The target is a Roadblock/LAMTOR2 domain-containing protein from unclassified Theionarchaea.

Target sequence: MYAPEEIKSYMNGVHGAFLMVKDVPTFSDFDMTYLSKTVYYLRRFMEENRGASRLYVCGQKRDVVVYLDDQYTMGVMVSKNINIHLLHRIVNKIFSHLKSSIEEKTSPEDAAQRVRTFFTSV

Starting minibinder sequence: MSKKEKKDKKEELKDMIELLELLIEFLKLVKFKIGFKLEDFPQDKDKGKKPVIIEKKDGKKTFRFSKKQLKKLIKELEQ

This is the structural model for those sequences.
């Protein structure tokens, strides 16, 4: 089970993270006053660049990796030379867990309706 | 948390915001100049660091930038 607020415990080299759901911060190691606005604009531009889901930005002391998946935006501040492939896998598992948790907490009737609506809409 | 740790966290936040805002500036120029396909942007392999790295892993594309590269690319695109 991979909770987003626990990402620092899953691998060495993670110095902090934030998660936004539908552009609202739900977890953050950082002050989101300015950051949430910056990430909001970043996400809007990335949505126009179809197929882009990961951004790796190299800073002076730390790198930042931003993940975009469906309604989720996760930013992770990491050490230089982080094991990027492991980080990608952990974040993917976090996103999979988030998606499953939302479906699990939906009532059986609501879940069935969402699945039917999804499959019947093109 | 110690005063040093709080100061380090504040500096890390400022650095992260600066990086992301620089990235946004770059993306605006890419959209305007070349129709916003990051994978079409040329990579400079001669310097041992690529300005844009396209990595396909798990069916997902990863684009890599550095602060220096973003500033260089922005300047080149504004010509």

All structures and binding effects here come from computation, not measurement.

## Design 1

Under D8S, M16F and F63Y, predicted affinity moves downward from that of the starting binder, our first reference. There, binder M16 lies against target F18, F30, L35, V64 and M77, while binder F63 pairs its backbone with target R54 and Y56. The variant cannot be placed reliably, so its contacts offer no explanation.

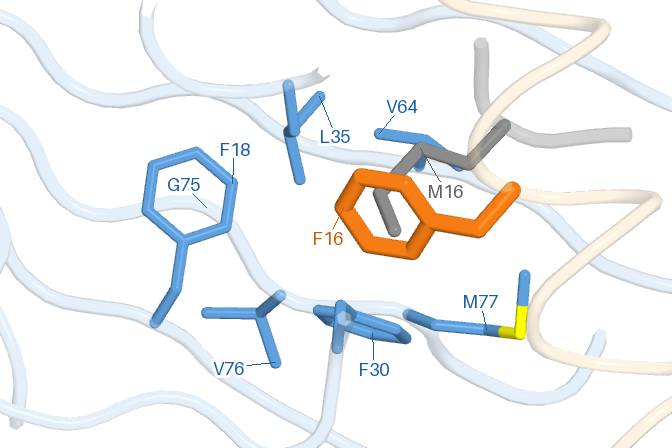
M16F near target F18, F30, L35, V64 and M77, with the old side chain gray, the new one orange and target residues blue. In every panel, a dashed line is a polar contact in that particular model; the discussion ignores those that don't recur across predictions.

## Design 2

With K9I, M16F and L19I, modelled binding rises sharply. Binder K9, in the first helix, sits near the like-charged target K8; I9 instead rests against target R62 and M77. Binder F16 lies across target V57, G59, R62 to V64 and M77, while I19 keeps hold of target V57. Trading repulsion for nonpolar packing plausibly helps, though no replacement is isolated. This becomes the reference.

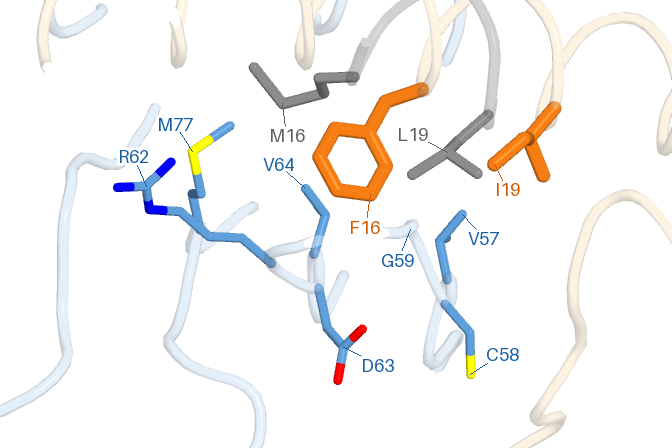
M16F and L19I near target V57, G59, R62, V64 and M77.

## Design 3

D8S, L22S and F63Y render the binder far less sticky in the prediction, with no dependable pose. Serine cannot reproduce the salt bridge from binder D8 to target K61, which may contribute. Binder L22 has no lasting target contact to lose.

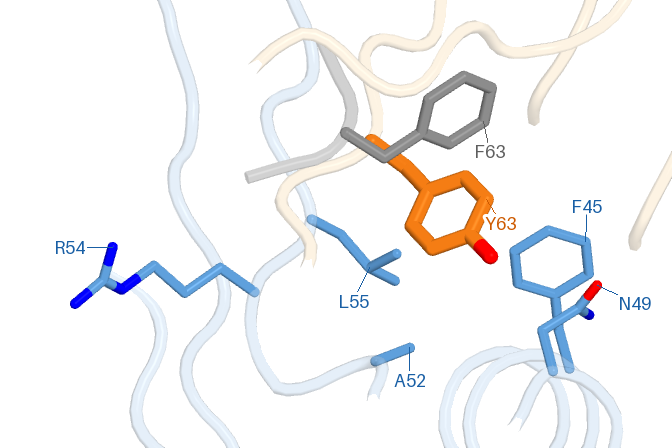
F63Y near target F45, N49, A52, R54 and L55.

## Design 4

The L23K and K67A replacements greatly reduce predicted affinity. Binder L23 sits against target L42, whereas binder K67 only grazes target C58. The new pose is uncertain, but a charge at a nonpolar contact is the likelier cause.

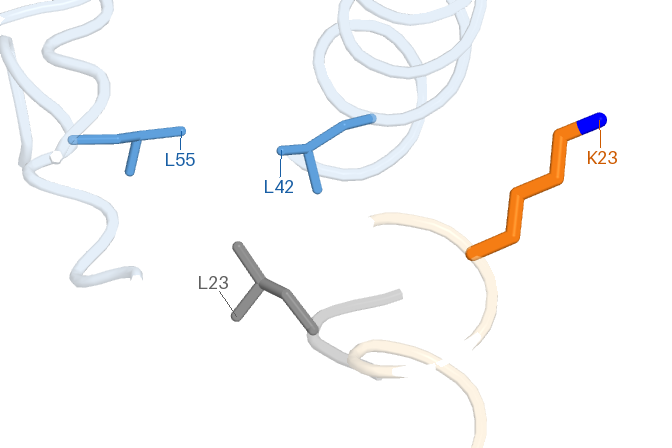
L23K, overlaid on the reference pose, near target L42 and L55.

## Design 5

Given K50Q, F63Y and S66T, the binder is expected to bind less readily. Binder Y63 keeps the backbone bonds to target R54 and Y56 but leans on target A52 instead of L55, perhaps to accommodate its hydroxyl. Binder T66 settles against target C58, position 50 stays off the interface, and binder F65 loses target V57.

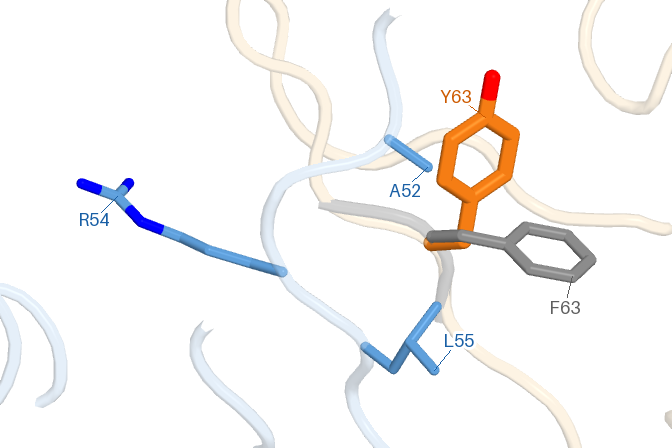
F63Y near target A52, R54 and L55.

## Design 6

Under E5D, E12D and F63Y, computed affinity moves steeply downward. Binder E5 and E12 both form salt bridges with target R62. The shorter D5 loses its bridge, and D12 keeps its own but stops packing against target K61 and R62. Binder Y63 retains the strand pairing, so reduced acidic reach may be part of the cost.

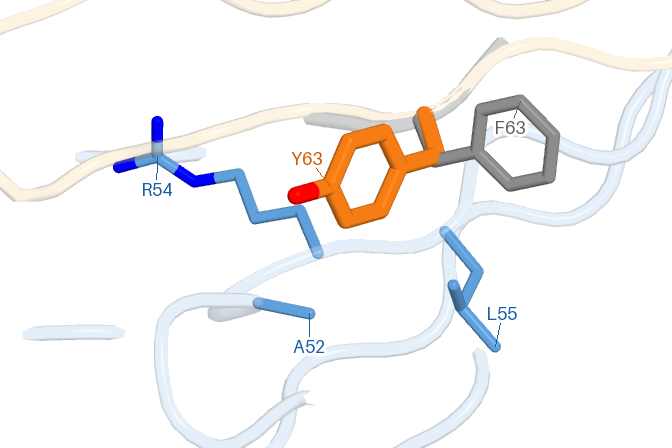
F63Y beside target A52, R54 and L55.

## Design 7

With E12K and L13P, modelled binding drops sharply, and no reliable pose emerges. Lysine puts a positive charge where binder E12 pairs with target R62. Proline removes the leucine touching target M32 and M77, and it tends to break helices. Either could be damaging.

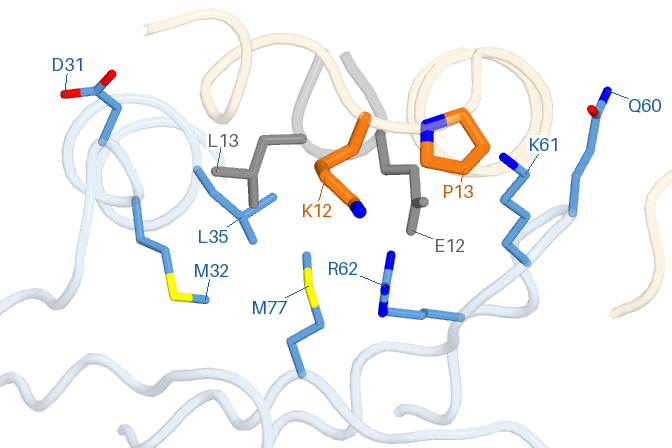
L13P and E12K, overlaid on the reference pose, near target M32, K61, R62 and M77.

## Design 8

I9E, K37Y and R64N leave the binder much less sticky, by prediction. Binder E9 forms a salt bridge with target R62 but gives up isoleucine's packing there and on target M77. Binder N64 loses arginine's contacts with target Y56 and C58, position 37 remains unengaged, and the pose shifts. The new charge pair apparently cannot repay the lost packing.

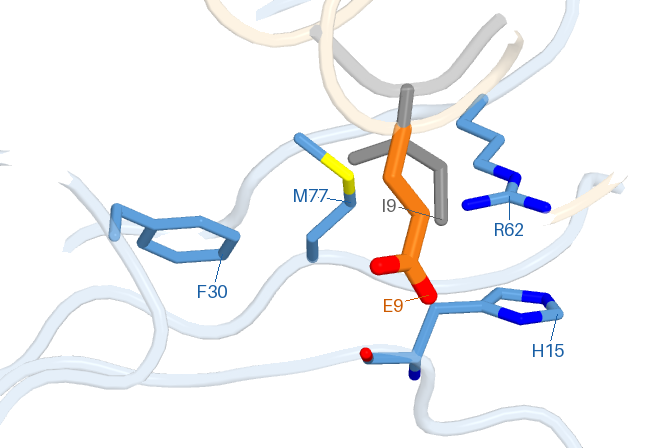
I9E near target H15, F30, R62 and M77.

## Design 9

The K10R, L38Q and D58T replacements reduce predicted affinity. Binder R10 gains packing on target F30 and a salt bridge with target D31. Binder Q38 brushes target N49 rather than M46 and A52, and binder position 58 stays clear of the target. These contacts do not explain the decline.

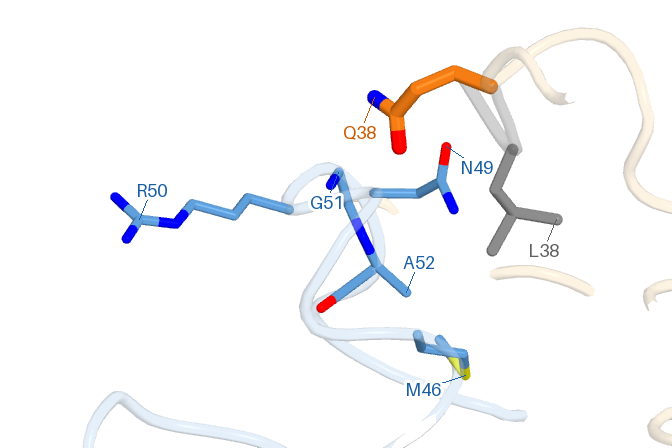
L38Q near target M46, N49 and A52.

## Design 10

Given F16M and V30L, the binder is expected to bind more readily, and it becomes the reference. The restored binder M16 keeps target V57, D63, V64 and M77 but releases G59 and R62. Binder position 30 has no stable contact before or after.

The pose shifts: binder E12 gains hydrogen bonds to the backbone of target Q60 and K61, and binder L20 takes over target V57 from I19. The binder's first strand, rather than its second, now pairs with the target's strand. Flexible methionine may permit this arrangement, though L30 could act indirectly.

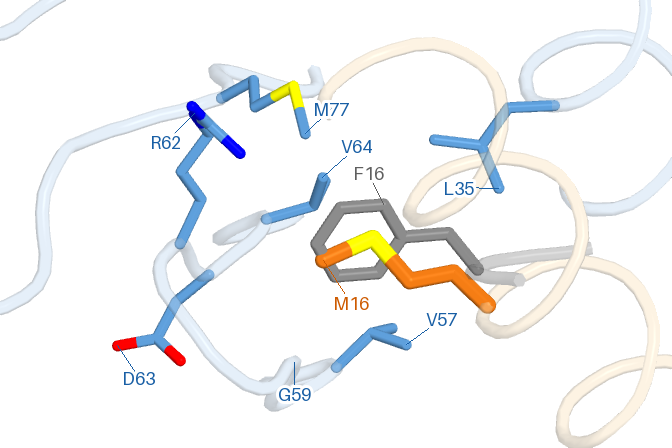
F16M near target V57, D63, V64 and M77.

## Design 11

Under E12R, L13N and K57H, predicted affinity moves downward, and the binder docks differently. Binder R12 loses glutamate's salt bridge and hydrogen bonds around target R62, bonding to the backbone of target H15 instead. Binder N13 lets go of target M77, and H57 exchanges target G51 and S53 for H88. Charge reversal may help dislodge the helix.

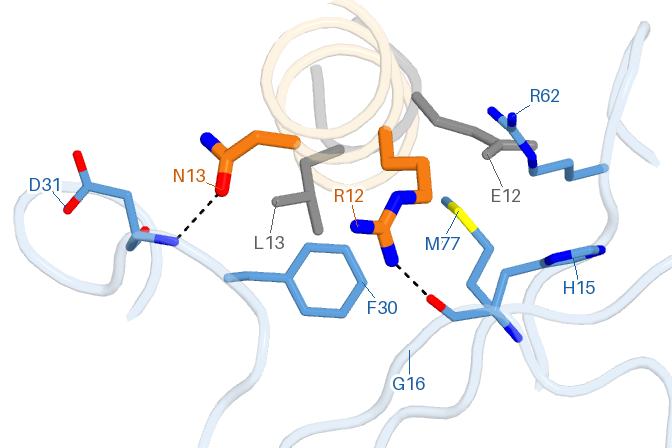
E12R and L13N near target H15, D31, R62 and M77, with the reference binder overlaid on the new pose.

## Design 12

With E5D and F63Y, modelled binding holds roughly steady, and the reference stands. Binder position 5 only skims target R62 with either acid, and Y63 loses just a glancing contact with target N49. Both positions are now peripheral, which probably explains the tolerance.

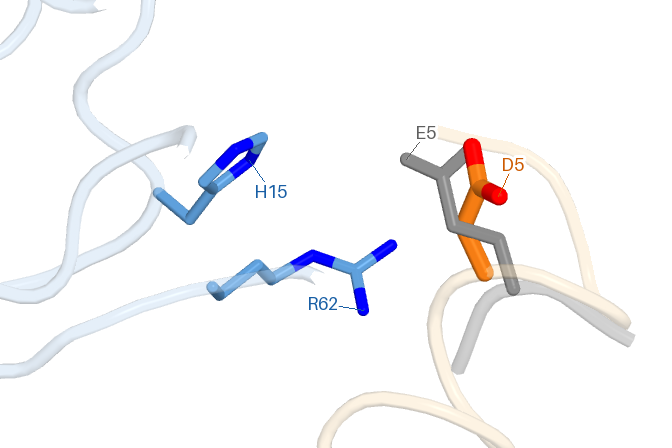
E5D near target H15 and R62.

## Design 13

K10V, E12R and L27M make the binder far less sticky in the prediction, leaving its placement unresolved. In the reference, binder K10 hardly reaches target D31, and binder L27 rests on target F45 and M46. Arginine in place of binder E12, facing target K61 and R62, is the chief suspect, though it is not tested alone.

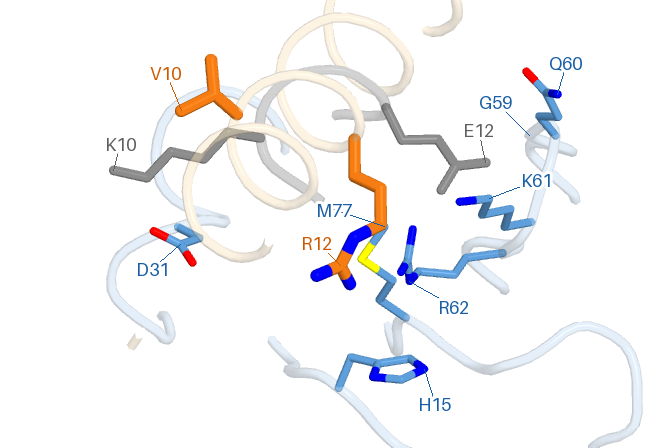
E12R and K10V, overlaid on the reference pose, near target D31, K61 and R62.

## Design 14

The M16F, L27A and F36Q replacements are together about neutral for predicted affinity and are not kept. Binder F16 gains target G59 but loses M77, A27 retains only target F45, and Q36 drops a faint contact with target E48. Binder E12 also loses its bonds to the target backbone. New packing of binder L13 and E39 on target M32 and M46, respectively, may compensate.

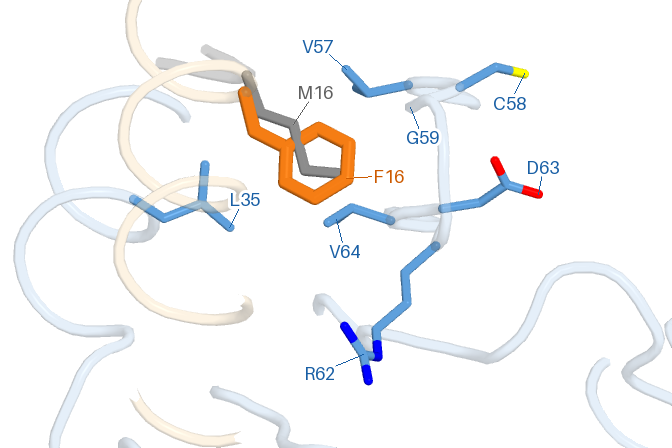
M16F near target V57, G59, D63 and V64.

## Design 15

Given E12D, I54H and E55Y, the binder is expected to bind much as before, so the reference stays. Binder D12 preserves the salt bridge and hydrogen bonds at target Q60 to R62, suggesting that a shorter acid can serve here. Binder Y55 trades glutamate's bonds around target R54 for contacts with target M46, N49 and L55, while binder H54 pairs with the backbone of target Y56.

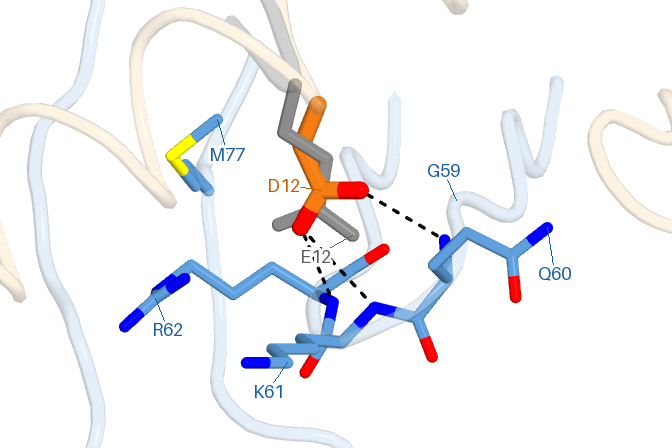
E12D near target G59, Q60, K61 and R62.

## Design 16

Under K10T, F36V and V52P, computed affinity moves far downward. Binder positions 10 and 36 lose only marginal contacts, but P52 loses valine's packing on target L55. The pose shifts, and binder P51 no longer pairs with target C58. Proline suits strands poorly and may distort this edge.

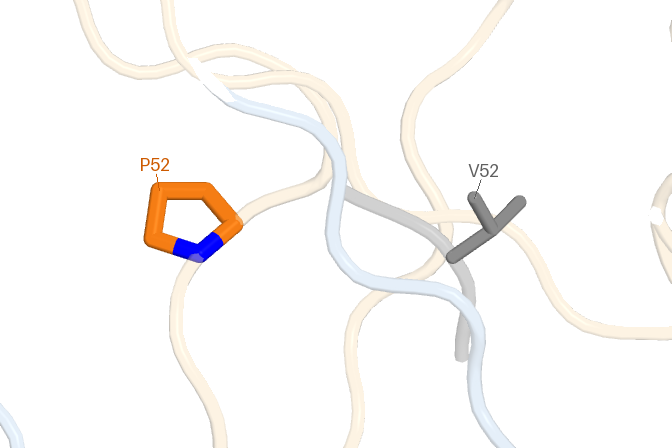
V52P, with the reference binder overlaid on the new pose and no target residue near enough to draw.

## Design 17

With M16F and F63Y, modelled binding drops sharply. Binder F16 adds contacts with target G59 and R62, and the pose shifts so that binder Y63 pairs with target R54 and Y56. Binder E12 loses its backbone partners at target Q60 and K61, and binder L20 leaves target V57. Each replacement also appears in a neutral design, so the cost seems to depend on context.

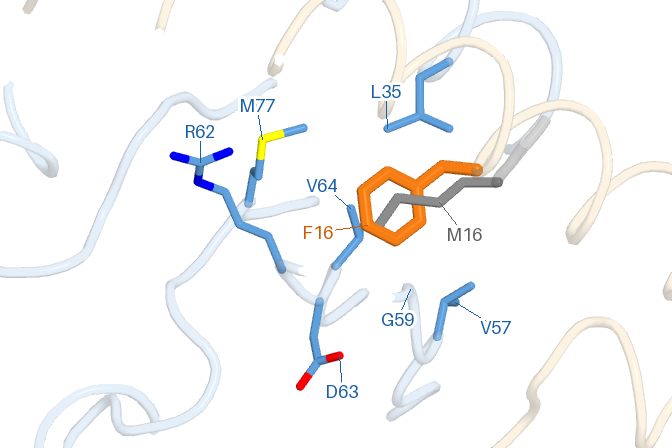
M16F near target V57, G59, R62, V64 and M77.

## Design 18

I9K, E12D and M16N render the binder far less sticky by prediction, with no trustworthy pose. Binder I9 and M16 both cover target M77 in the reference, and M16 also meets target V57 and V64. Since design 15 tolerates D12, polar groups on this nonpolar surface are the likelier problem.

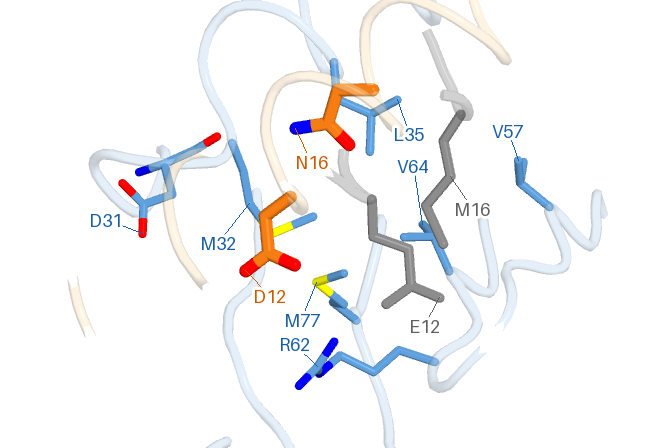
E12D and M16N, overlaid on the reference pose, near target V57, R62, V64 and M77.

## What the predictions favor

The best overall is design 10, which carries K9I, L19I and V30L and is predicted to bind far better than the start, with a confidently modelled interface.

Final sequence: MSKKEKKDIKEELKDMIEILELLIEFLKLLKFKIGFKLEDFPQDKDKGKKPVIIEKKDGKKTFRFSKKQLKKLIKELEQ

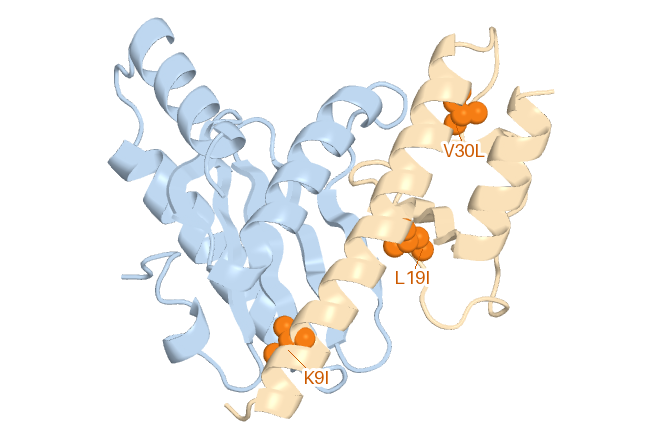
The whole final complex, with the target pale blue, the binder pale orange and side chains that differ from the start as orange spheres.

The predictions favor a nonpolar helix face. Binder I9, L13 and M16 cover the patch around target M77, while binder I17, L20, L23, I24 and L27 follow the target helix from Y34 to M46. At position 16, methionine looks the safer choice, with phenylalanine workable in some settings.

They also favor acids facing the target's basic turn: binder D8 pairs with target K61, and binder E12 engages target R62 and the nearby backbone. Alongside, binder P51, I53, E55 and K57 pair through their backbones with the target stretch from G51 to C58, with binder V52 against target L55. Some side chains along this strand can vary, as design 15 suggests.

Because replacements come in groups, the warnings are inferences: avoid positive charge at binder position 12, charged or polar side chains at 9, 16 and 23, and proline at 13 or 52.